# Mutating a nanobody against a Paenibacillus DUF2642 protein

The target is a DUF2642 domain-containing protein from Paenibacillus.

Target sequence: MNSNQMFNYNVNQPFPHPPTSHHVVVHPVDPYVVETLKSMIGKYVVLETTRGRIDGCVVDSKPDHVILDVYGKKFFVRISEIVWIMPN

Starting nanobody, numbered sequentially along the chain: QVQLQESGGGLVQAGGSLRLSCAASGSIVRIISMGWYRQAPGKEREFVAGIYGDGYTYYADSVKGRFTISRDNDTVYLQMNSLKPEDTAVYYCAATVVVRGGDYDYYDYWGQGTQVTVSS

Predicted complex (target, then binder):
Amino acid sequence: MNSNQMFNYNVNQPFPHPPTSHHVVVHPVDPYVVETLKSMIGKYVVLETTRGRIDGCVVDSKPDHVILDVYGKKFFVRISEIVWIMPN
Amino acid sequence: QVQLQESGGGLVQAGGSLRLSCAASGSIVRIISMGWYRQAPGKEREFVAGIYGDGYTYYADSVKGRFTISRDNDTVYLQMNSLKPEDTAVYYCAATVVVRGGDYDYYDYWGQGTQVTVSS
């Protein structure tokens, strides 16, 4: 089977996918999250990330990541991977 | 621009106690964290204890229950009780701070170290 026939003959789908109308424009920077994290500099926090929890002291926050001090090591956590923030 | 000065090291018998001090001075806007590391001869430097700007404390497993970190303004203390020969090391104070007029949002500083020797 060639790929042209396969994709062309899927026109029998009852609901064609409209262009871009299912596309949600997500703000590429979360300025309120960044502001919140900056207000927590020097404080112990718990972050839930998409890959697990991490806790430590907020050192700084940049538009795309937060820096935590965890037992003297700096962890650079992408803000896009943060699910929730629990301050102490 | 920031200096850390350790004091309080020395020679002590096993089971004894020592209290280390580390005073931070210079163009400090905010102390984010302060803490202690140690390095025994032939070993890598290891974390001992830390205290965050909000007062939260944390410890390496090897010292929990025996060491207590505390802070008064820009001075951090390490109370070391029930000392063992394996605690023998050079103890270094370290800090992460925001400094006035700096190019970065934070800087790391280290003291020169203070020797702690625990005899059997």

Every structure and binding outcome here is a computed prediction, not a measurement.

## Tyr56 to Val and Asp105 to Gln

Predicted affinity decreases relative to the starting nanobody, our initial reference, when Tyr56 becomes Val and Asp105 becomes Gln. The binder's Tyr56, in CDR2, rests against target Tyr44, while its Asp105, in CDR3, forms a salt bridge with target Lys62. The candidate cannot be placed reliably on the target, and either the lost ring or the lost charge could be responsible.

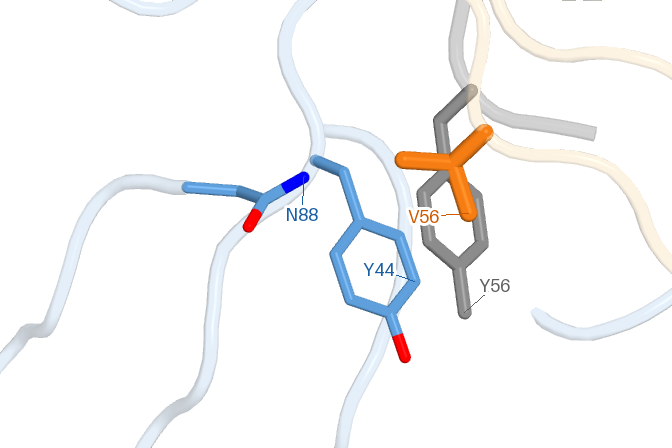
Tyr56 to Val beside target Tyr44 and Asn88, with the old side chain gray, the new one orange and target residues blue. Here and below, any dashes link polar atoms that lie close in one sampled model; the text goes by what most predictions agree on, which may be fewer bonds.

## Tyr52 to Trp and Tyr106 to Leu

Changing Tyr52 to Trp and Tyr106 to Leu weakens the modelled interaction. In the reference, Tyr52 lies against target Tyr44, Gly56 and Cys57 and hydrogen-bonds to the Asp69 backbone, while Tyr106 covers target Val59 and Ile67. No dependable pose emerges, but Trp may be too bulky, or Leu may cover less surface.

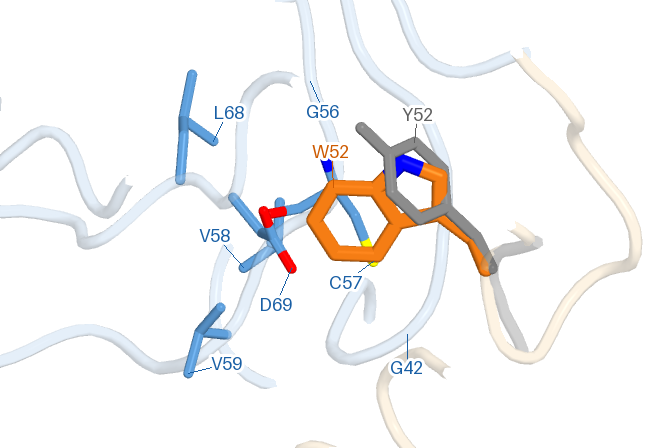
Tyr52 to Trp, overlaid on the reference pose near target Gly56, Cys57 and Asp69.

## Gly53 to Glu

With Gly53 changed to Glu, predicted affinity increases greatly. This CDR2 glycine makes a backbone hydrogen bond with target Gly42, whereas Glu packs against that residue. The binder's Thr96 also gains packing against target Lys74. No salt bridge appears, so the benefit may come from added surface or a less flexible loop. This candidate becomes the reference.

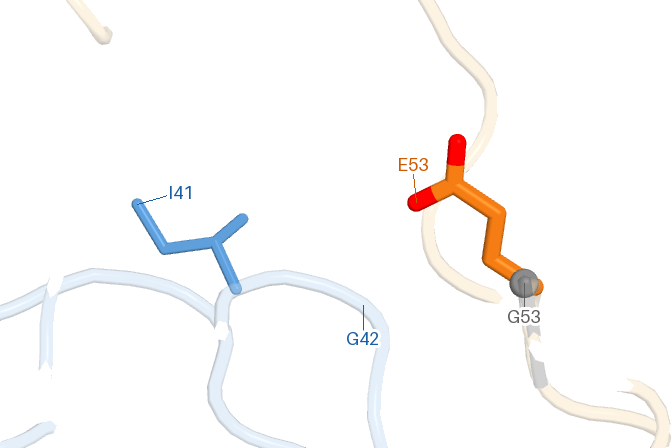
Gly53 to Glu beside target Ile41 and Gly42.

## Asp54 to Gln and Tyr56 to Leu

The modelled interaction gets much weaker when Asp54 becomes Gln and Tyr56 becomes Leu. The reference's Asp54 hydrogen-bonds to the target backbone at Gly42 and Tyr44 and leans on Lys43, while its Tyr56 meets target Tyr44. Leu may be a poor substitute for a flat aromatic ring, though with paired mutations and no reliable pose the cause stays open.

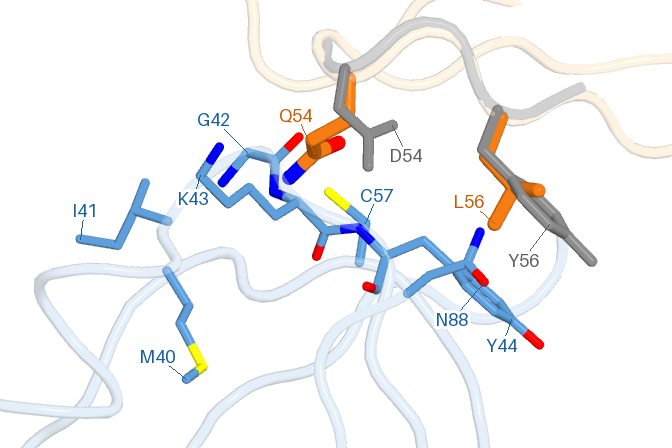
Asp54 to Gln and Tyr56 to Leu, overlaid on the reference pose near target Gly42, Lys43 and Tyr44.

## Tyr104 to Arg and Asp108 to Gln

Mutating Tyr104 to Arg and Asp108 to Gln sharply decreases predicted affinity. In the reference's CDR3, Tyr104 only grazes target Ile41 and Asp60, but Asp108 forms a salt bridge with target Lys74. Neutral Gln cannot preserve that charge pairing, which is a plausible explanation, although the candidate's placement is uncertain and Arg may contribute.

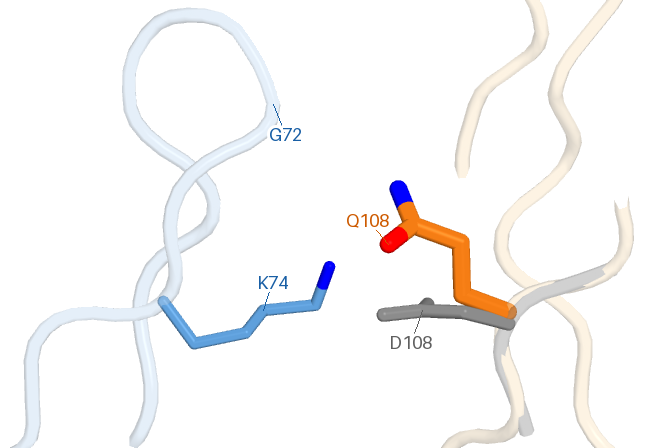
Asp108 to Gln, overlaid on the reference pose near target Gly72 and Lys74.

## Tyr52 to Ala and Asp54 to Lys

Changing Tyr52 to Ala and Asp54 to Lys strengthens the modelled interaction. Ala gives up the tyrosine's packing and its hydrogen bond to the target's Asp69 backbone, and only brushes the surface. Lys54 keeps the backbone bond to target Gly42 and lies against Gly42 and Lys43, but loses the bond to Tyr44.

Elsewhere, binder Ser33 now touches target Cys57, and framework Tyr37 reaches target Tyr71 and the Gly72 backbone. Removing a bulky ring may let neighbouring residues settle closer, though neither mutation is tested alone. Both carry forward.

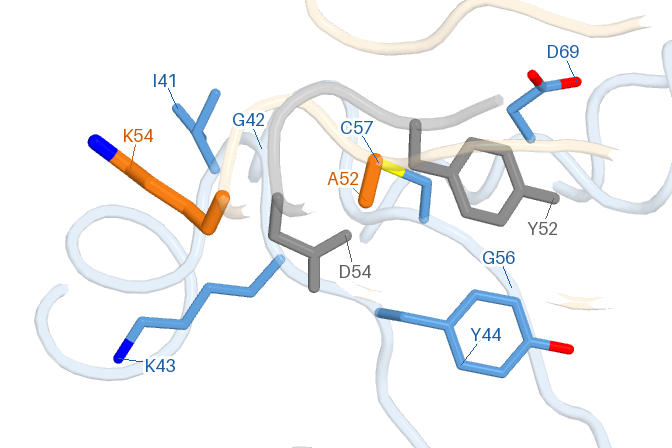
Tyr52 to Ala and Asp54 to Lys near target Gly42, Lys43, Tyr44, Cys57 and Asp69.

## Lys54 to Leu

Predicted affinity decreases steeply when Lys54 becomes Leu. The binder's Lys54 sits against target Gly42 and Lys43, and the candidate has no trustworthy pose. Leu could in principle make the same backbone hydrogen bond to Gly42, so the side chain seems to matter. A branched, nonpolar residue may suit this spot poorly.

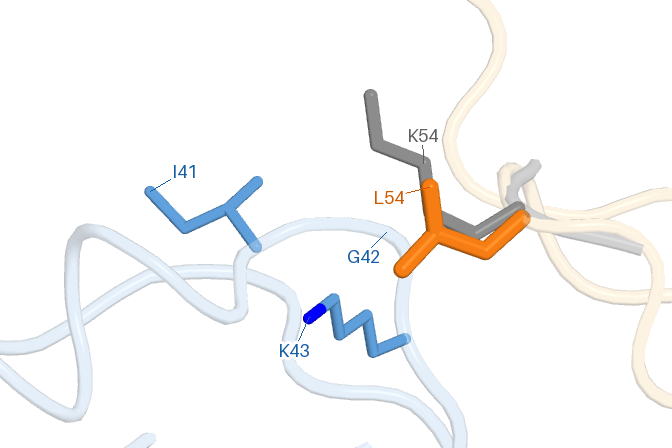
Lys54 to Leu, overlaid on the reference pose near target Ile41, Gly42 and Lys43.

## Arg30 to Phe

Arg30 to Phe makes the modelled interaction far weaker. In the reference, this CDR1 arginine hydrogen-bonds to the backbone of target Ile41. A Phe side chain has no hydrogen-bond donor, which may explain why the candidate finds no convincing placement.

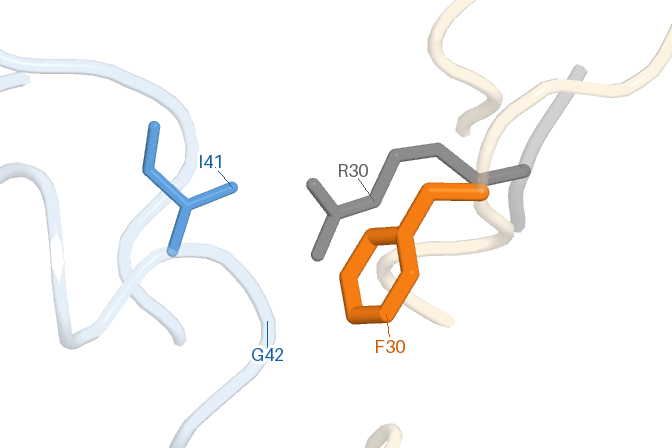
Arg30 to Phe beside target Ile41 and Gly42.

## Met34 to Glu and Tyr104 to Leu

Predicted affinity increases with Met34 changed to Glu and Tyr104 to Leu. Neither binder position, in CDR1 and CDR3 respectively, touches the target consistently before or after, so the contacts do not explain the gain. Both mutations join the reference.

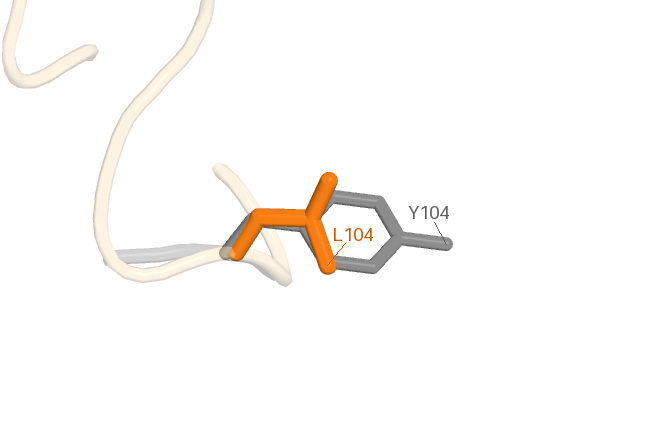
Tyr104 to Leu, with no target residue close enough to be drawn.

## Ala52 to Tyr and Glu53 to Gly

Returning Ala52 to Tyr and Glu53 to Gly greatly weakens the modelled interaction. In the reference, Ala52 skims the target, while Glu53 both packs against target Gly42 and shares a backbone hydrogen bond with it. The candidate's pose is unresolved, but the result agrees with the earlier gain from Glu53 alone. The restored ring's share is unknown.

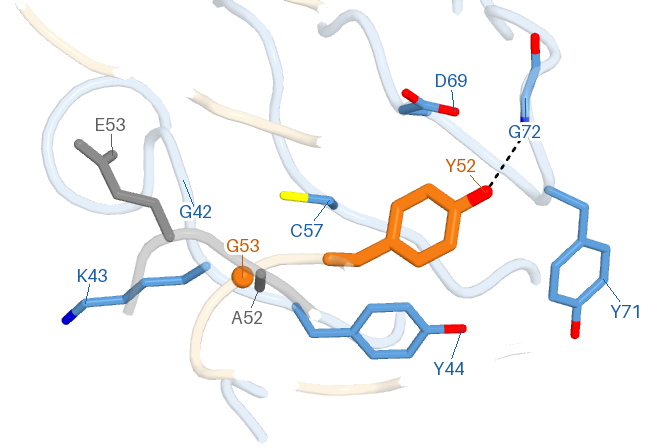
Ala52 to Tyr and Glu53 to Gly near target Gly42, Tyr44, Cys57 and Asp69.

## Ser33 to Gly and Asp105 to Tyr

Ser33 to Gly, paired with Asp105 to Tyr, brings a large decrease in predicted affinity. The binder's Ser33 touches target Cys57 and hydrogen-bonds to Asp69. Its Asp105 pairs with target Lys62, despite lying near the like-charged Asp60. No reliable complex results, so losing the serine hydroxyl, the salt bridge or both may outweigh any relief from repulsion.

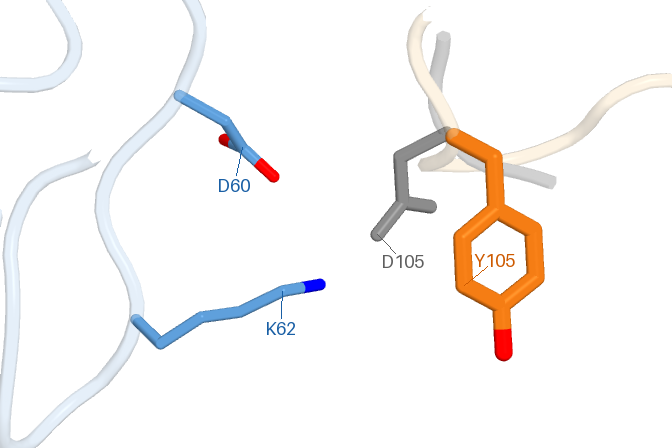
Asp105 to Tyr, overlaid on the reference pose near target Asp60 and Lys62.

## Ile32 to Leu and Asp105 to Ser

When Ile32 becomes Leu and Asp105 becomes Ser, the modelled interaction gets much weaker. The reference's Ile32, in CDR1, nestles against target Ile41 and Val59, where Leu's different branching may fit less well. Ser also lacks the charge that pairs with target Lys62, and the candidate cannot be positioned with confidence. Each replacement of Asp105 has accompanied a loss, but always alongside another mutation.

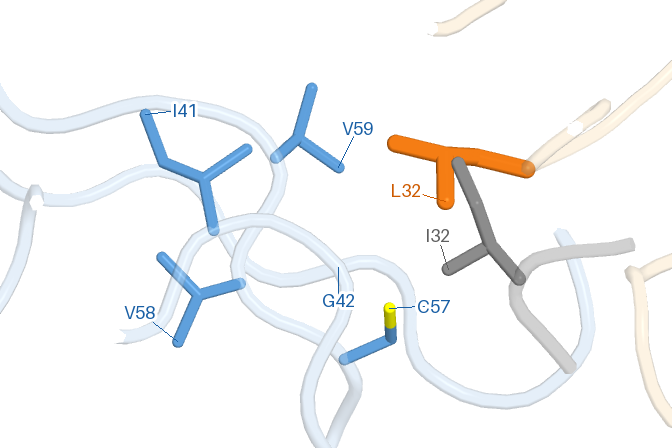
Ile32 to Leu near target Ile41, Gly42 and Val59.

## Ile28 to Thr and Tyr56 to Phe

The modelled interaction gets stronger when Ile28 becomes Thr and Tyr56 becomes Phe. Binder position 28, in CDR1, has no lasting target contact with either residue. Phe56 keeps the tyrosine's packing against target Tyr44 and Asn88, suggesting that the hydroxyl is dispensable, and binder Asp105 gains contact with target Ile67. These contacts do not reveal which mutation helps, and both carry forward.

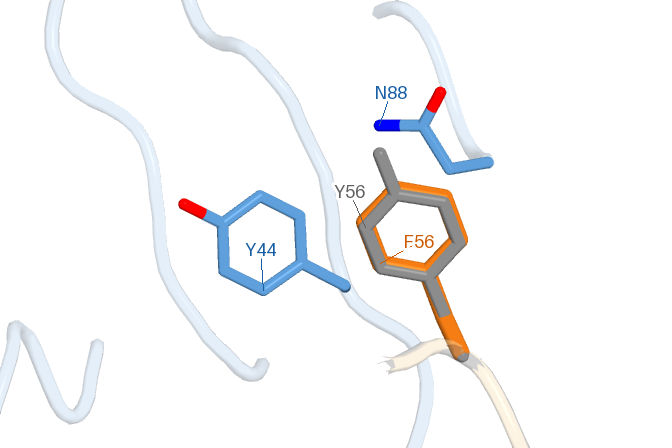
Tyr56 to Phe beside target Tyr44 and Asn88.

## Tyr58 to Phe and Tyr106 to Leu

Changing Tyr58 to Phe and Tyr106 to Leu decreases predicted affinity sharply. The reference's Tyr58, in CDR2, lies against target Tyr44, Cys57 and Tyr71, and its Tyr106 against target Ile67 and Lys74. The candidate yields no dependable pose. Leu106 also appeared in an earlier loss, which hints that the ring matters there, but the missing hydroxyl at 58 cannot be ruled out.

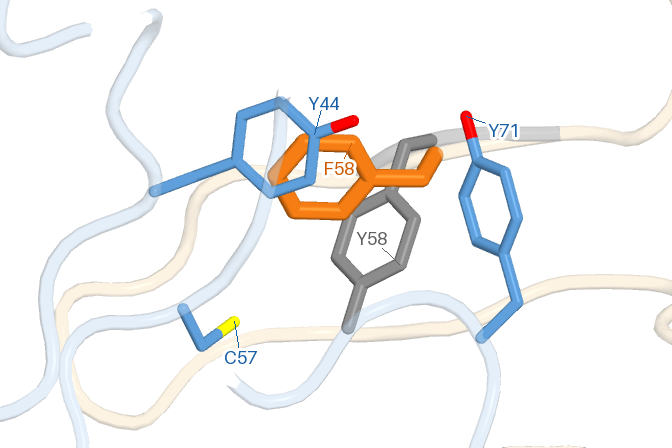
Tyr58 to Phe, overlaid on the reference pose near target Tyr44, Cys57 and Tyr71.

## Tyr58 to Arg

Tyr58 to Arg leaves the modelled interaction much weaker. Arg still touches target Tyr44 and Tyr71 and adds a salt bridge with target Asp55, but loses Cys57. Although binder Ala52 gains packing against target Tyr44, Phe56 loses it, and Arg30 lets go of target Ile41. A new salt bridge apparently cannot repay disruption across the interface.

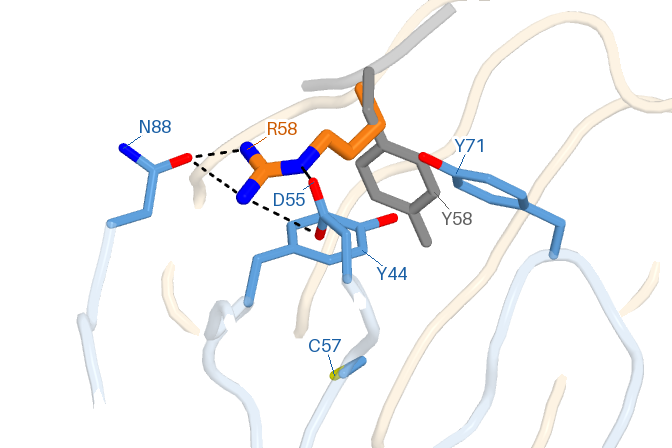
Tyr58 to Arg near target Tyr44, Asp55, Cys57 and Tyr71.

## Lys54 to Asp and Phe56 to Tyr

Predicted affinity decreases on reverting Lys54 to Asp and Phe56 to Tyr. Asp54 keeps the backbone bond to target Gly42 and regains one to the Tyr44 backbone, but no longer packs against Gly42. Tyr56 meets target Tyr44 and Asn88 just as Phe does. These similar contacts offer no clear explanation, and the reference stays.

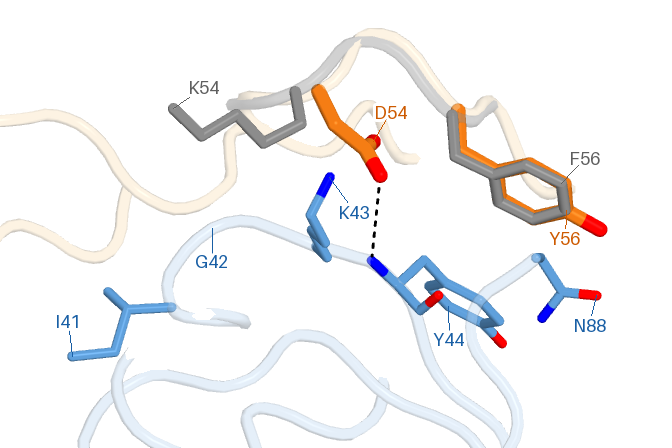
Lys54 to Asp and Phe56 to Tyr near target Gly42, Lys43, Tyr44 and Asn88.

## The final design

The best design carries Ile28 to Thr, Met34 to Glu, Tyr52 to Ala, Gly53 to Glu, Asp54 to Lys, Tyr56 to Phe and Tyr104 to Leu. Its predicted affinity is far higher than the starting nanobody's, and its interface is modelled with confidence.

Final sequence: QVQLQESGGGLVQAGGSLRLSCAASGSTVRIISEGWYRQAPGKEREFVAGIAEKGFTYYADSVKGRFTISRDNDTVYLQMNSLKPEDTAVYYCAATVVVRGGDLDYYDYWGQGTQVTVSS

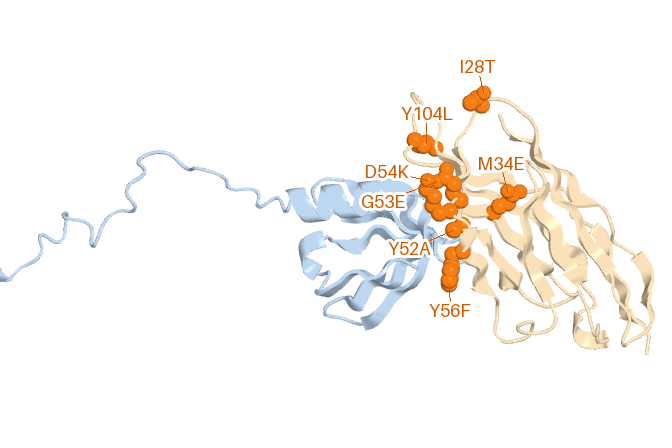
The final complex, with the target pale blue, the binder pale orange and side chains that differ from the start as orange spheres.

## What this target wants from a binder

The predictions favor a CDR2 that follows the target strand from Gly42 to Tyr44. That means Glu over Gly at binder position 53, Lys over Leu at 54 and Tyr over Arg at 58, each supported by a single mutation. A small Ala52 and an aromatic Phe56 are favored on evidence from paired mutations.

In CDR1, they favor Arg30 bonding to the target's Ile41 backbone and, less certainly, hydrophobic Ile32 against target Val59 and polar Ser33 at target Asp69. Framework Tyr37 and Phe47 meet target Tyr71, and CDR3 Thr96 bonds to target Lys74, though these positions are untested. Elsewhere in CDR3, paired mutations support acidic residues at 105 and 108, facing target Lys62 and Lys74, and an aromatic ring at 106.

The predictions discourage neutralizing those acids, replacing the rings at 56 and 106 with aliphatic side chains, putting Phe at 30 or Leu at 54, and trading established packing for a new salt bridge.